The target was the twitching motility protein PilT from Amygdalobacter, possibly a single domain of it: MLKLIVGVKGSGKTSRLVDELNKQANGPERNIICIERGNRLDLLVNPRVRLIDINEYPVHSLEQLLSFIAGLNARDYDITDIFIDSICKVADIKIQEVNIKDFLEQLALLSNQTKTIITGIVTSDVADLDPSLKQYIE

The starting binder was a nanobody of 117 residues, numbered sequentially rather than by an antibody scheme: DVQLVESGGGVVQPGGSLRLSCVASGYSISNSANGWYRQAPGKEREKVAHILPSGQKLYADSAKGRFTISRDESKNTVYLQMNSLRPEDTAAYYCRAYIIEGDDDYWGQGTLVTVSS

A model of the two together, with the target as the first chain:
């Protein structure tokens, strides 16, 4: 299942993601990954969460991010949750220059195929997003 | 200017105790996440304890039951009480602060802790 946290810069998206991430980390049998660019979330998250700094990997497009996420599940880890703060920062893209809808639909398919809950931040006014994406917004 | 200044390190025998202090200036610690990291010679830096902005305290497995993180907002200071110290606790200890609103990340210069018999 794909879940989106959507809002403009400064609207509290990171706080909402961190609250959800820490809530899930308290559950038994959770194997949680959080993908960010940098190491800024380390003080904010439960030590059980595995943080990935995407700067260590050659991810600079939505296609590369999708392949990276698919590769995580191919490593034989029993990953239950993936959090992304934020999709545009992690993919190193500007939302107005890409087809975010196509990516998010592919990500939702991957989430279903791998049985992994994926929660991602999209920095945008909700009104600027394709209406079909509102089905994913929390 | 934001600064974090650690103190309280030193040499102690196994089983002893130390209290580290991290005095913050230029911001209020009540609006940040705060933590203590350590780096032993030849090893990667690791988090030992932290406080979320909510006030929740979290510890690495190596620190649970022996270390206590706390803060005093009136003194703008974060503490690490270290009890039952072992030789493997020997490291440089660093305080860190993350201020969410500014996406600001700050480190202290470190204080050395040596546990030796």
């Amino acid at each position: 299942m794909l879940k989106l946290i959507v809002g403009v810069k400064g609207s509290g998206k990171t706080s909402r993601l961190v609250d959800e991430l820490n809530k899930q980390a308290n559950g038994p049998e959770r194997n949680i990954i959080c993908i960010e660019r940098g190491n800024r979330l380390d003080l904010l998250v439960n030590p059980r969460v595995r943080l990935i700094d995407i700067n260590e990997y050659p991810v600079h497009s939505l296609e590369q991010l999708l392949s990276f996420i698919a590769g995580l599940n191919a490593r034989d880890y029993d990953i239950t949750d993936i959090f992304i703060d934020s999709i545009c920062k992690v993919a190193d893209i500007k939302i107005q220059e890409v087809n975010i809808k196509d990516f998010l639909e592919q990500l939702a398919l991957l989430s279903n195929q791998t049985k992994t809950i994926i929660t991602g931040i999209v920095t945008s006014d909700v009104a600027d997003l394709d209406p079909s994406l509102k089905q994913y917004i929390e | 200017d934001v600064q974090l200044v650690e103190s309280g390190g030193g040499v102690v025998q196994p089983g002893g105790s130390l209290r580290l202090s991290c005095v913050a200036s230029g911001y209020s610690i009540s609006n940040s996440a705060n933590g203590w990291y350590r780096q032993a010679p030849g090893k990667e830096r690791e988090k030992v304890a932290h406080i979320l902005p909510s006030g929740q305290k979290l510890y690495a497995d190596s620190a649970k039951g022996r270390f206590t993180i706390s803060r005093d907002e009136s003194k703008n200071t974060v503490y690490l009480q270290m009890n039952s110290l072992r030789p493997e606790d020997t490291a440089a200890y660093y305080c860190r602060a993350y201020i969410i609103e500014g996406d600001d990340d700050y480190w202290g210069q470190g204080t050395l802790v040596t546990v030796s018999s």

The site was a target loop running from N39 to P47, where charged R40 and D42 lay beside two leucines, L43 and L44. The nanobody met it with its three binding loops, CDR1 to CDR3, and its framework residues Y37 and K47. All structures and binding outcomes described here were computed, not measured. Each mutant was made from the best design so far, called the reference, and compared with it.

The first mutant, L to I at position 52 in CDR2, was predicted to bind about as well as the starting design. Both isomers rested against target L44, while binder Y98 lost its hydrogen bond to target R40. The replacement was not kept.

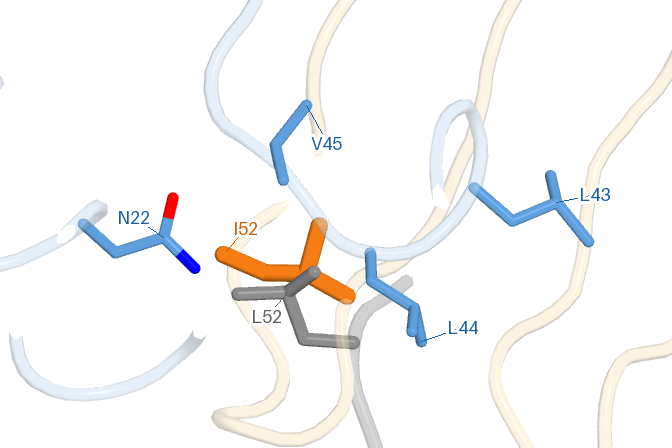
L to I at position 52 near target L43, L44 and V45, with the old side chain gray, the new one orange and target residues blue. Only one of the repeated predictions is pictured each time, with dashes for its possible hydrogen bonds; the discussion ignores those that don't recur across predictions.

Combining G to D at position 35 in CDR1 with L to M at position 52 was predicted to diminish binding greatly. The original residues had grazed target L43 and leaned on L44, respectively, but the mutant could not be placed reliably. An acid near target D42 may have been unfavorable, although neither replacement was tested alone.

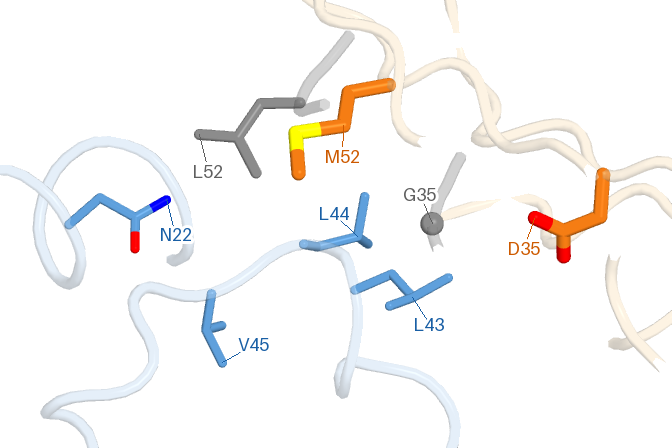
L to M at position 52 and G to D at position 35, with target L43 and L44.

For P to I at position 53 in CDR2, the predicted effect was strongly negative. Proline had lain against target L44, and no dependable complex emerged with isoleucine. Hydrophobicity alone was apparently insufficient, and a side chain branching close to the backbone may have fitted this loop poorly.

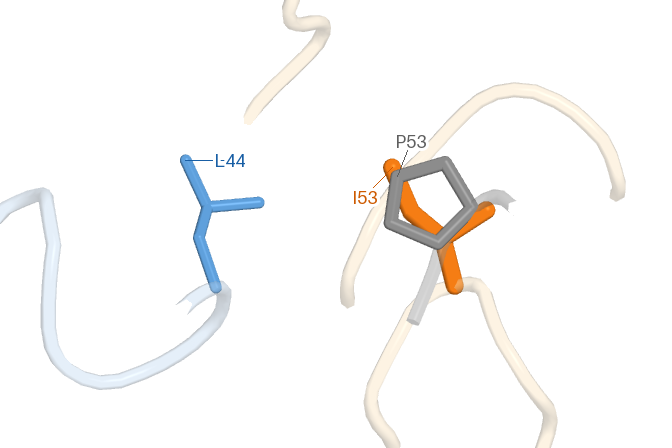
P to I at position 53, beside target L44.

A mutant with L to F at position 58 in CDR2 and Y to F at position 98 in CDR3 was predicted to bind better. Where leucine had touched target P47, the broader ring of F58 also covered N46. F98 gave up the tyrosine's hydrogen bond to target R40 but touched L43 as well as R40 and L44. Wider packing may have outweighed both that loss and the loss of a hydrogen bond from binder H50 to the target L43 backbone. Both replacements entered the reference.

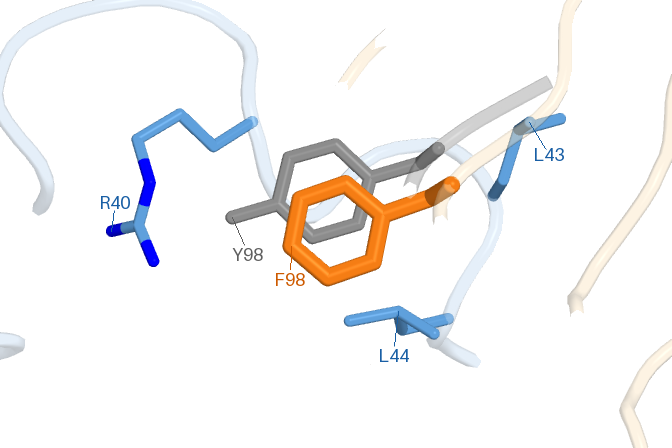
Y to F at position 98, with target R40, L43 and L44.

On this background, L to I at position 52 was predicted to boost binding. Isoleucine reached target V45 in addition to L44, and neighboring binder P53 regained contact with target L44. Since the same replacement had earlier been neutral, its value probably depended on how the surrounding residues seated CDR2. I52 was carried forward.

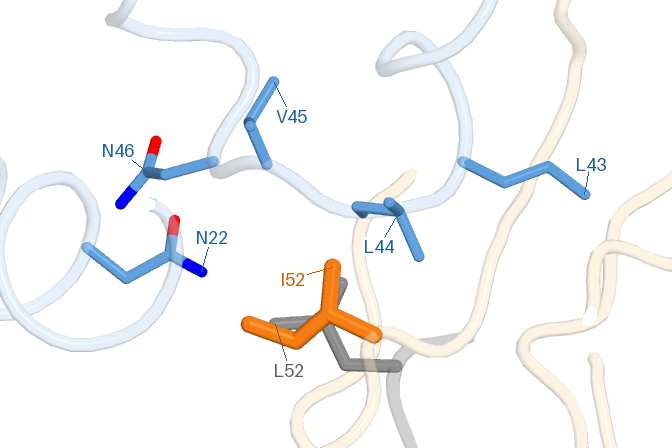
L to I at position 52, with target N22 and L43 to N46.

The predicted effect of I to M at position 52 together with D to Y at position 103 in CDR3 was negative. Methionine preserved the contacts with target L44 and V45. Tyrosine made hydrogen bonds to target T14 and D85 and still touched R40, but the aspartate's salt bridge to R40 was gone. The new bonds may not have repaid that loss, or flexible methionine may have carried a cost of its own. The reference stood.

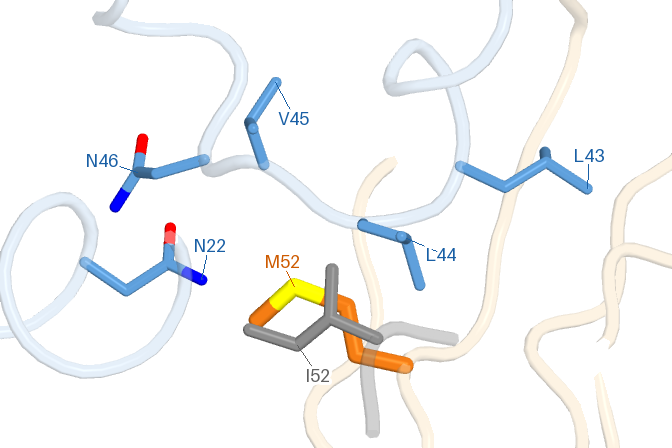
I to M at position 52, with target N22 and L43 to N46.

Three replacements, A to V at position 33 in CDR1, R to I at position 96 in CDR3 and F to I at position 98, were together predicted to diminish binding sharply. In the reference, A33 and R96 had both contacted target L43, R96 had hydrogen-bonded to target N39, and F98 had covered target R40 and L44. With so much altered and no trustworthy model of the complex, the cause could not be assigned.

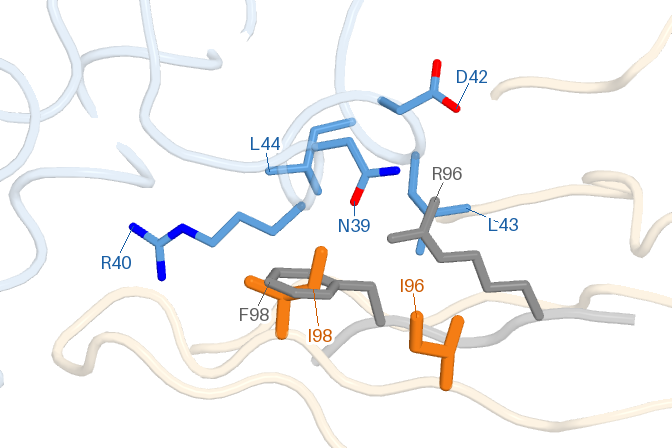
F to I at position 98 and R to I at position 96, with target N39, R40 and L43.

The mutant carrying H to R at position 50 in CDR2, R to Q at position 96 and D to S at position 103 was predicted to bind far worse. Its placement was uncertain. The old side chains had supplied, in order, a hydrogen bond to the target V45 backbone, hydrogen bonding to N39 and the salt bridge to R40. Disturbing these polar anchors together plausibly left too little to orient the binder.

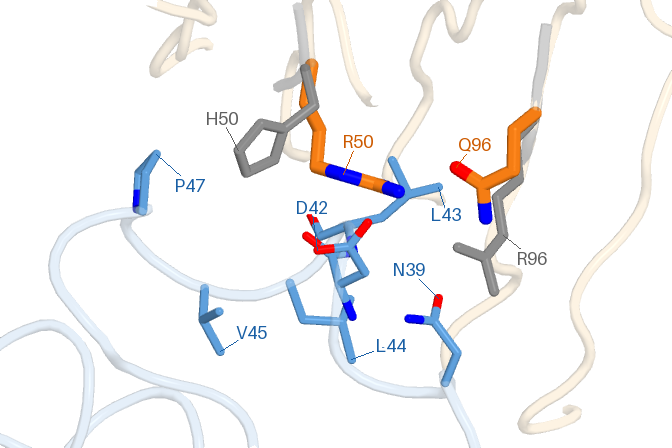
H to R at position 50 and R to Q at position 96, laid onto the reference pose near target N39, D42, L43 and V45.

With G to N at position 35, F to N at position 58 and I to K at position 100 in CDR3, the predicted effect was strongly negative. No binding mode could be established. F58 had covered target N46 and P47, and I100 had lain against target T14 and L44, so polar side chains probably served those surfaces poorly. The part played by position 35, at the edge of target L43, was unresolved.

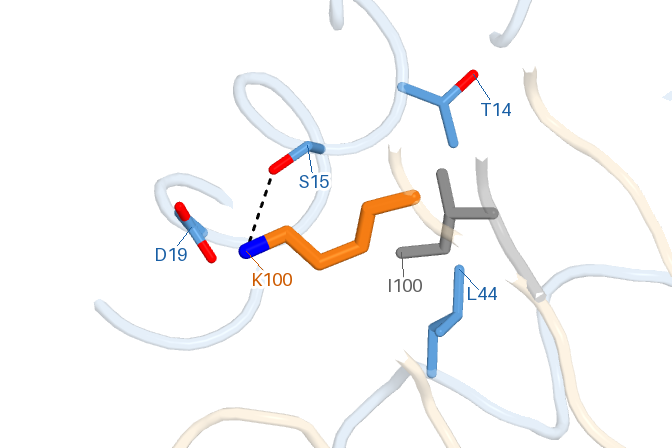
I to K at position 100, with target T14, S15, D19 and L44.

Pairing H to L at position 50 with I to Y at position 51 gave a mutant predicted to bind much worse, with no well-defined complex. Histidine had touched target L43 and P47 while hydrogen-bonding to the V45 backbone, a bond leucine's side chain cannot make. Binder I51 had scarcely reached target L43, so any harm from tyrosine may have come through the shape of CDR2.

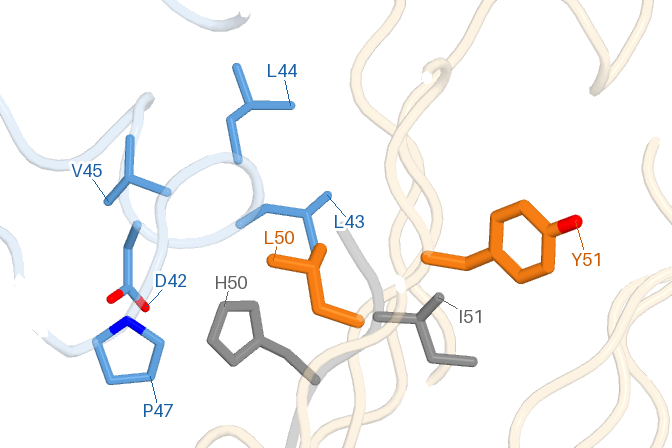
H to L at position 50 and I to Y at position 51, with target L43, V45 and P47.

A to V at position 33 with F to Y at position 98 was predicted to diminish binding severely. The old residues had contacted target L43 and the R40 and L44 pair, respectively, and the new contacts could not be modelled reliably. Because tyrosine had been tolerated in the starting design, crowding by valine was the likelier explanation, though it was not isolated.

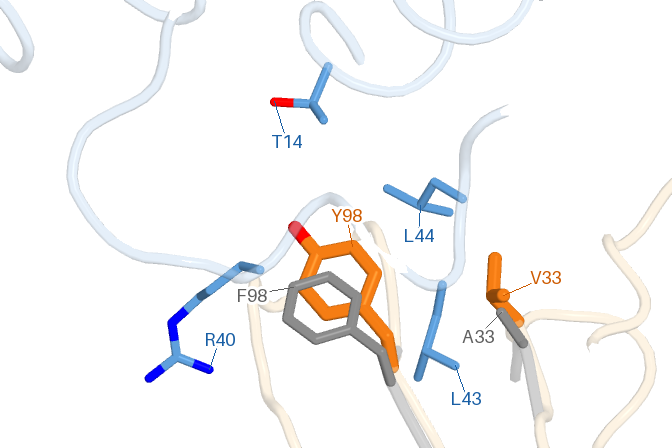
F to Y at position 98 and A to V at position 33, with target R40, L43 and L44.

For A to G at position 33, F to Q at position 98 and D to E at position 103, the predicted effect was positive. Glycine only brushed target L43 and L44, while Q98 hydrogen-bonded to the target backbone at N39, D42 and L43. An amide can both donate and accept hydrogen bonds, which suits a loop with exposed peptide groups. The longer E103 retained the salt bridge to target R40 and added one to K89. All three passed into the reference, their separate contributions unknown.

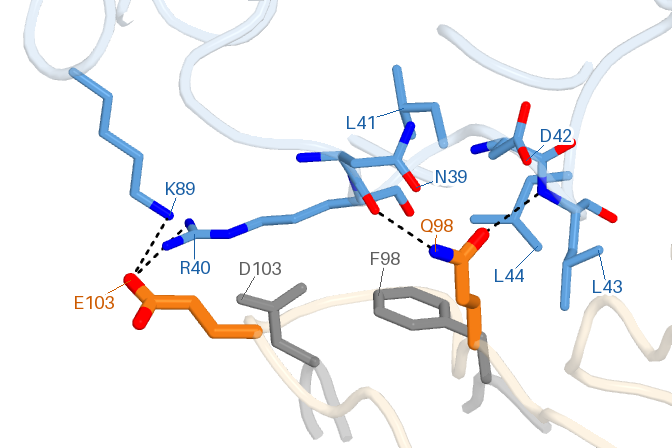
F to Q at position 98 and D to E at position 103, with target N39 to L44 and K89.

A mutant with S to Q at position 32 and G to D at position 33, both in CDR1, was predicted to bind far worse. The small original residues had sat at the fringe of the target leucines, and their successors yielded no credible arrangement. Aspartate may have brought both bulk and charge into a tight, nonpolar space.

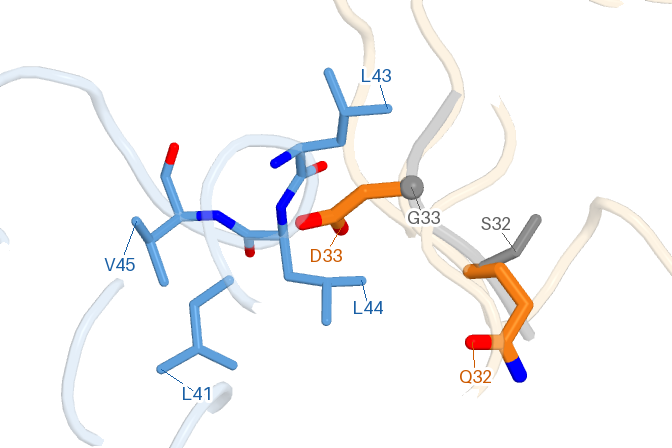
G to D at position 33 and S to Q at position 32, laid onto the reference pose near target L43 and L44.

R to Q at position 96 with A to V at position 97 was predicted to leave binding essentially unchanged. Glutamine stayed against target L43 but lost the hydrogen bonding to N39, and binder position 97 remained peripheral. Binder E103 also lost its packing with target R40 and its salt bridge to K89. These interactions seemed dispensable here, but the mutant was not adopted.

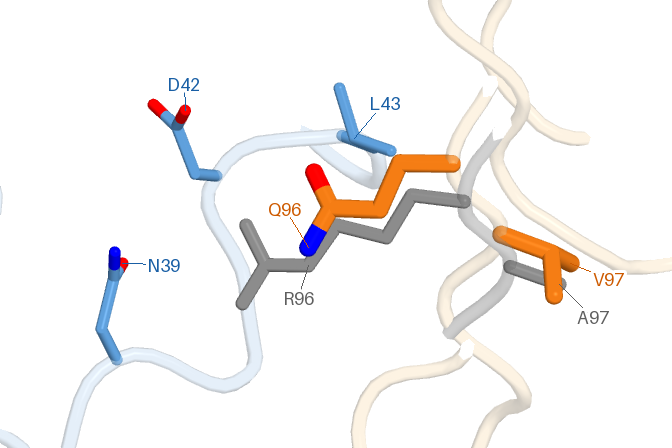
R to Q at position 96 and A to V at position 97, with target N39, D42 and L43.

Together, G to R at position 35 and P to L at position 53 were predicted to boost binding. Where glycine had hardly met the target, arginine formed a salt bridge with D42 and lay along L43. Leucine kept proline's contact with target L44, reached V18 on the adjacent helix and made a backbone-to-backbone hydrogen bond with L44. Unlike proline, leucine has a backbone NH, and it branches farther out than the isoleucine tried earlier, which may explain its fit. Binder H50 recovered its bond to the target L43 backbone, while framework Y37 and K47 lost their hydrogen bonds to target D42. The pair joined the reference.

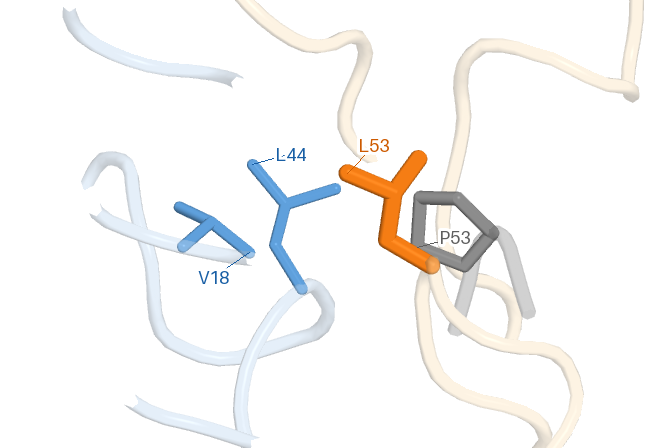
P to L at position 53, with target V18 and L44.

The predicted effect of E to G at position 103 was neutral. By this stage the glutamate only skimmed target R40, as did glycine, so there was apparently little to lose. The reference kept E103.

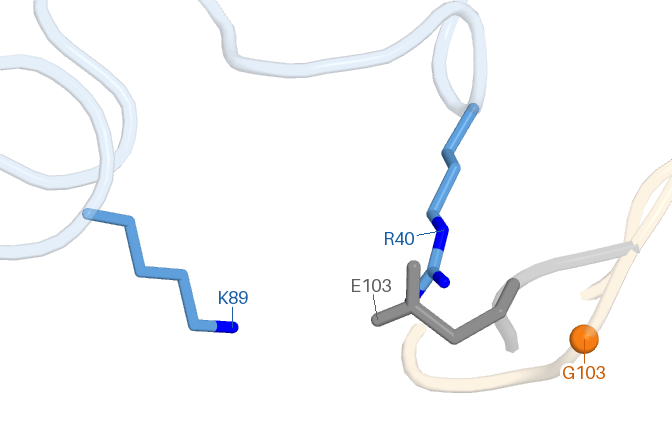
E to G at position 103, with target R40 and K89.

With G to I at position 33 and I to V at position 99 in CDR3, the nanobody was predicted to bind much worse and had no reliable position on the target. Both original residues had made only glancing contact with the target leucines. Every mutant with a residue larger than alanine at position 33 had fared badly, suggesting a lack of room, although each had carried other replacements.

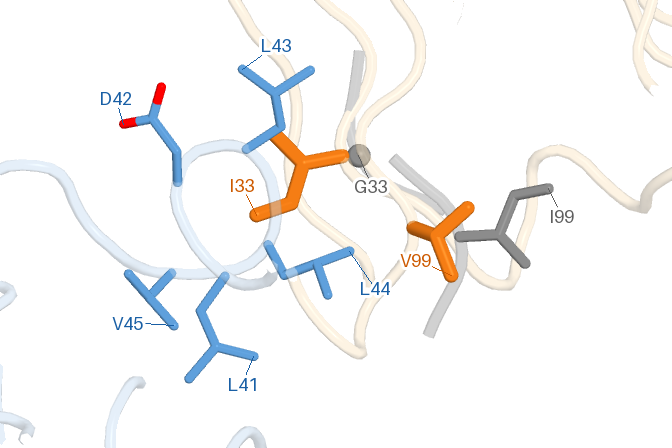
G to I at position 33 and I to V at position 99, laid onto the reference pose near target L41 to V45.

Q to F at position 98 was predicted to diminish binding greatly. No convincing complex was obtained, and a phenyl ring could not have reproduced glutamine's hydrogen bonds to the target backbone at N39, D42 and L43. Phenylalanine had served in earlier references, so the remodelled interface had probably come to depend on those bonds. Q98 was retained.

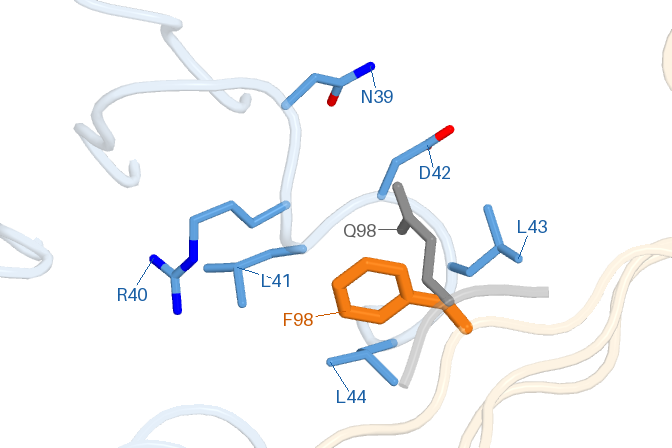
Q to F at position 98, with target N39 to L44.

The best design overall carried G33, R35, I52, L53, F58, Q98 and E103 and was predicted to bind far better than the starting nanobody, with a confidently modelled interface. Its sequence was: DVQLVESGGGVVQPGGSLRLSCVASGYSISNSGNRWYRQAPGKEREKVAHIILSGQKFYADSAKGRFTISRDESKNTVYLQMNSLRPEDTAAYYCRAQIIEGEDDYWGQGTLVTVSS

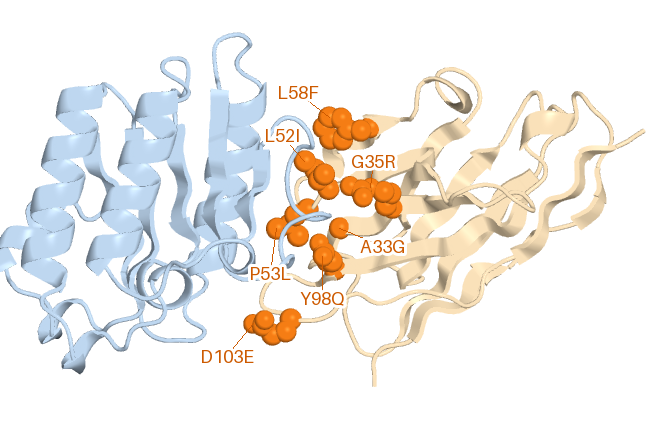
The whole final complex, with the target pale blue, the binder pale orange and side chains that differ from the start as orange spheres.

The predictions favored a binder that met the target loop with polar groups at one end and nonpolar surface at the other. At the polar end, binder R35 and R96 paired with target D42, while binder Q98 and H50 hydrogen-bonded to the loop's backbone. Aliphatic I52, L53 and I100 of the binder gathered around target L44 and extended to the neighboring helix, where binder Q56 hydrogen-bonded to target N26. An aromatic ring at binder position 58 covered target N46 and P47. The acid at position 103 mattered little in the end.

The predictions also favored keeping position 33 as small as glycine or alanine. They disfavored isoleucine at position 53 in the starting design, and phenylalanine at position 98 once the interface had formed around glutamine. Less certainly, because the replacements came in groups, they argued against aspartate or asparagine at position 35, methionine at position 52, the loss of H50, and polar side chains at positions 58 and 100.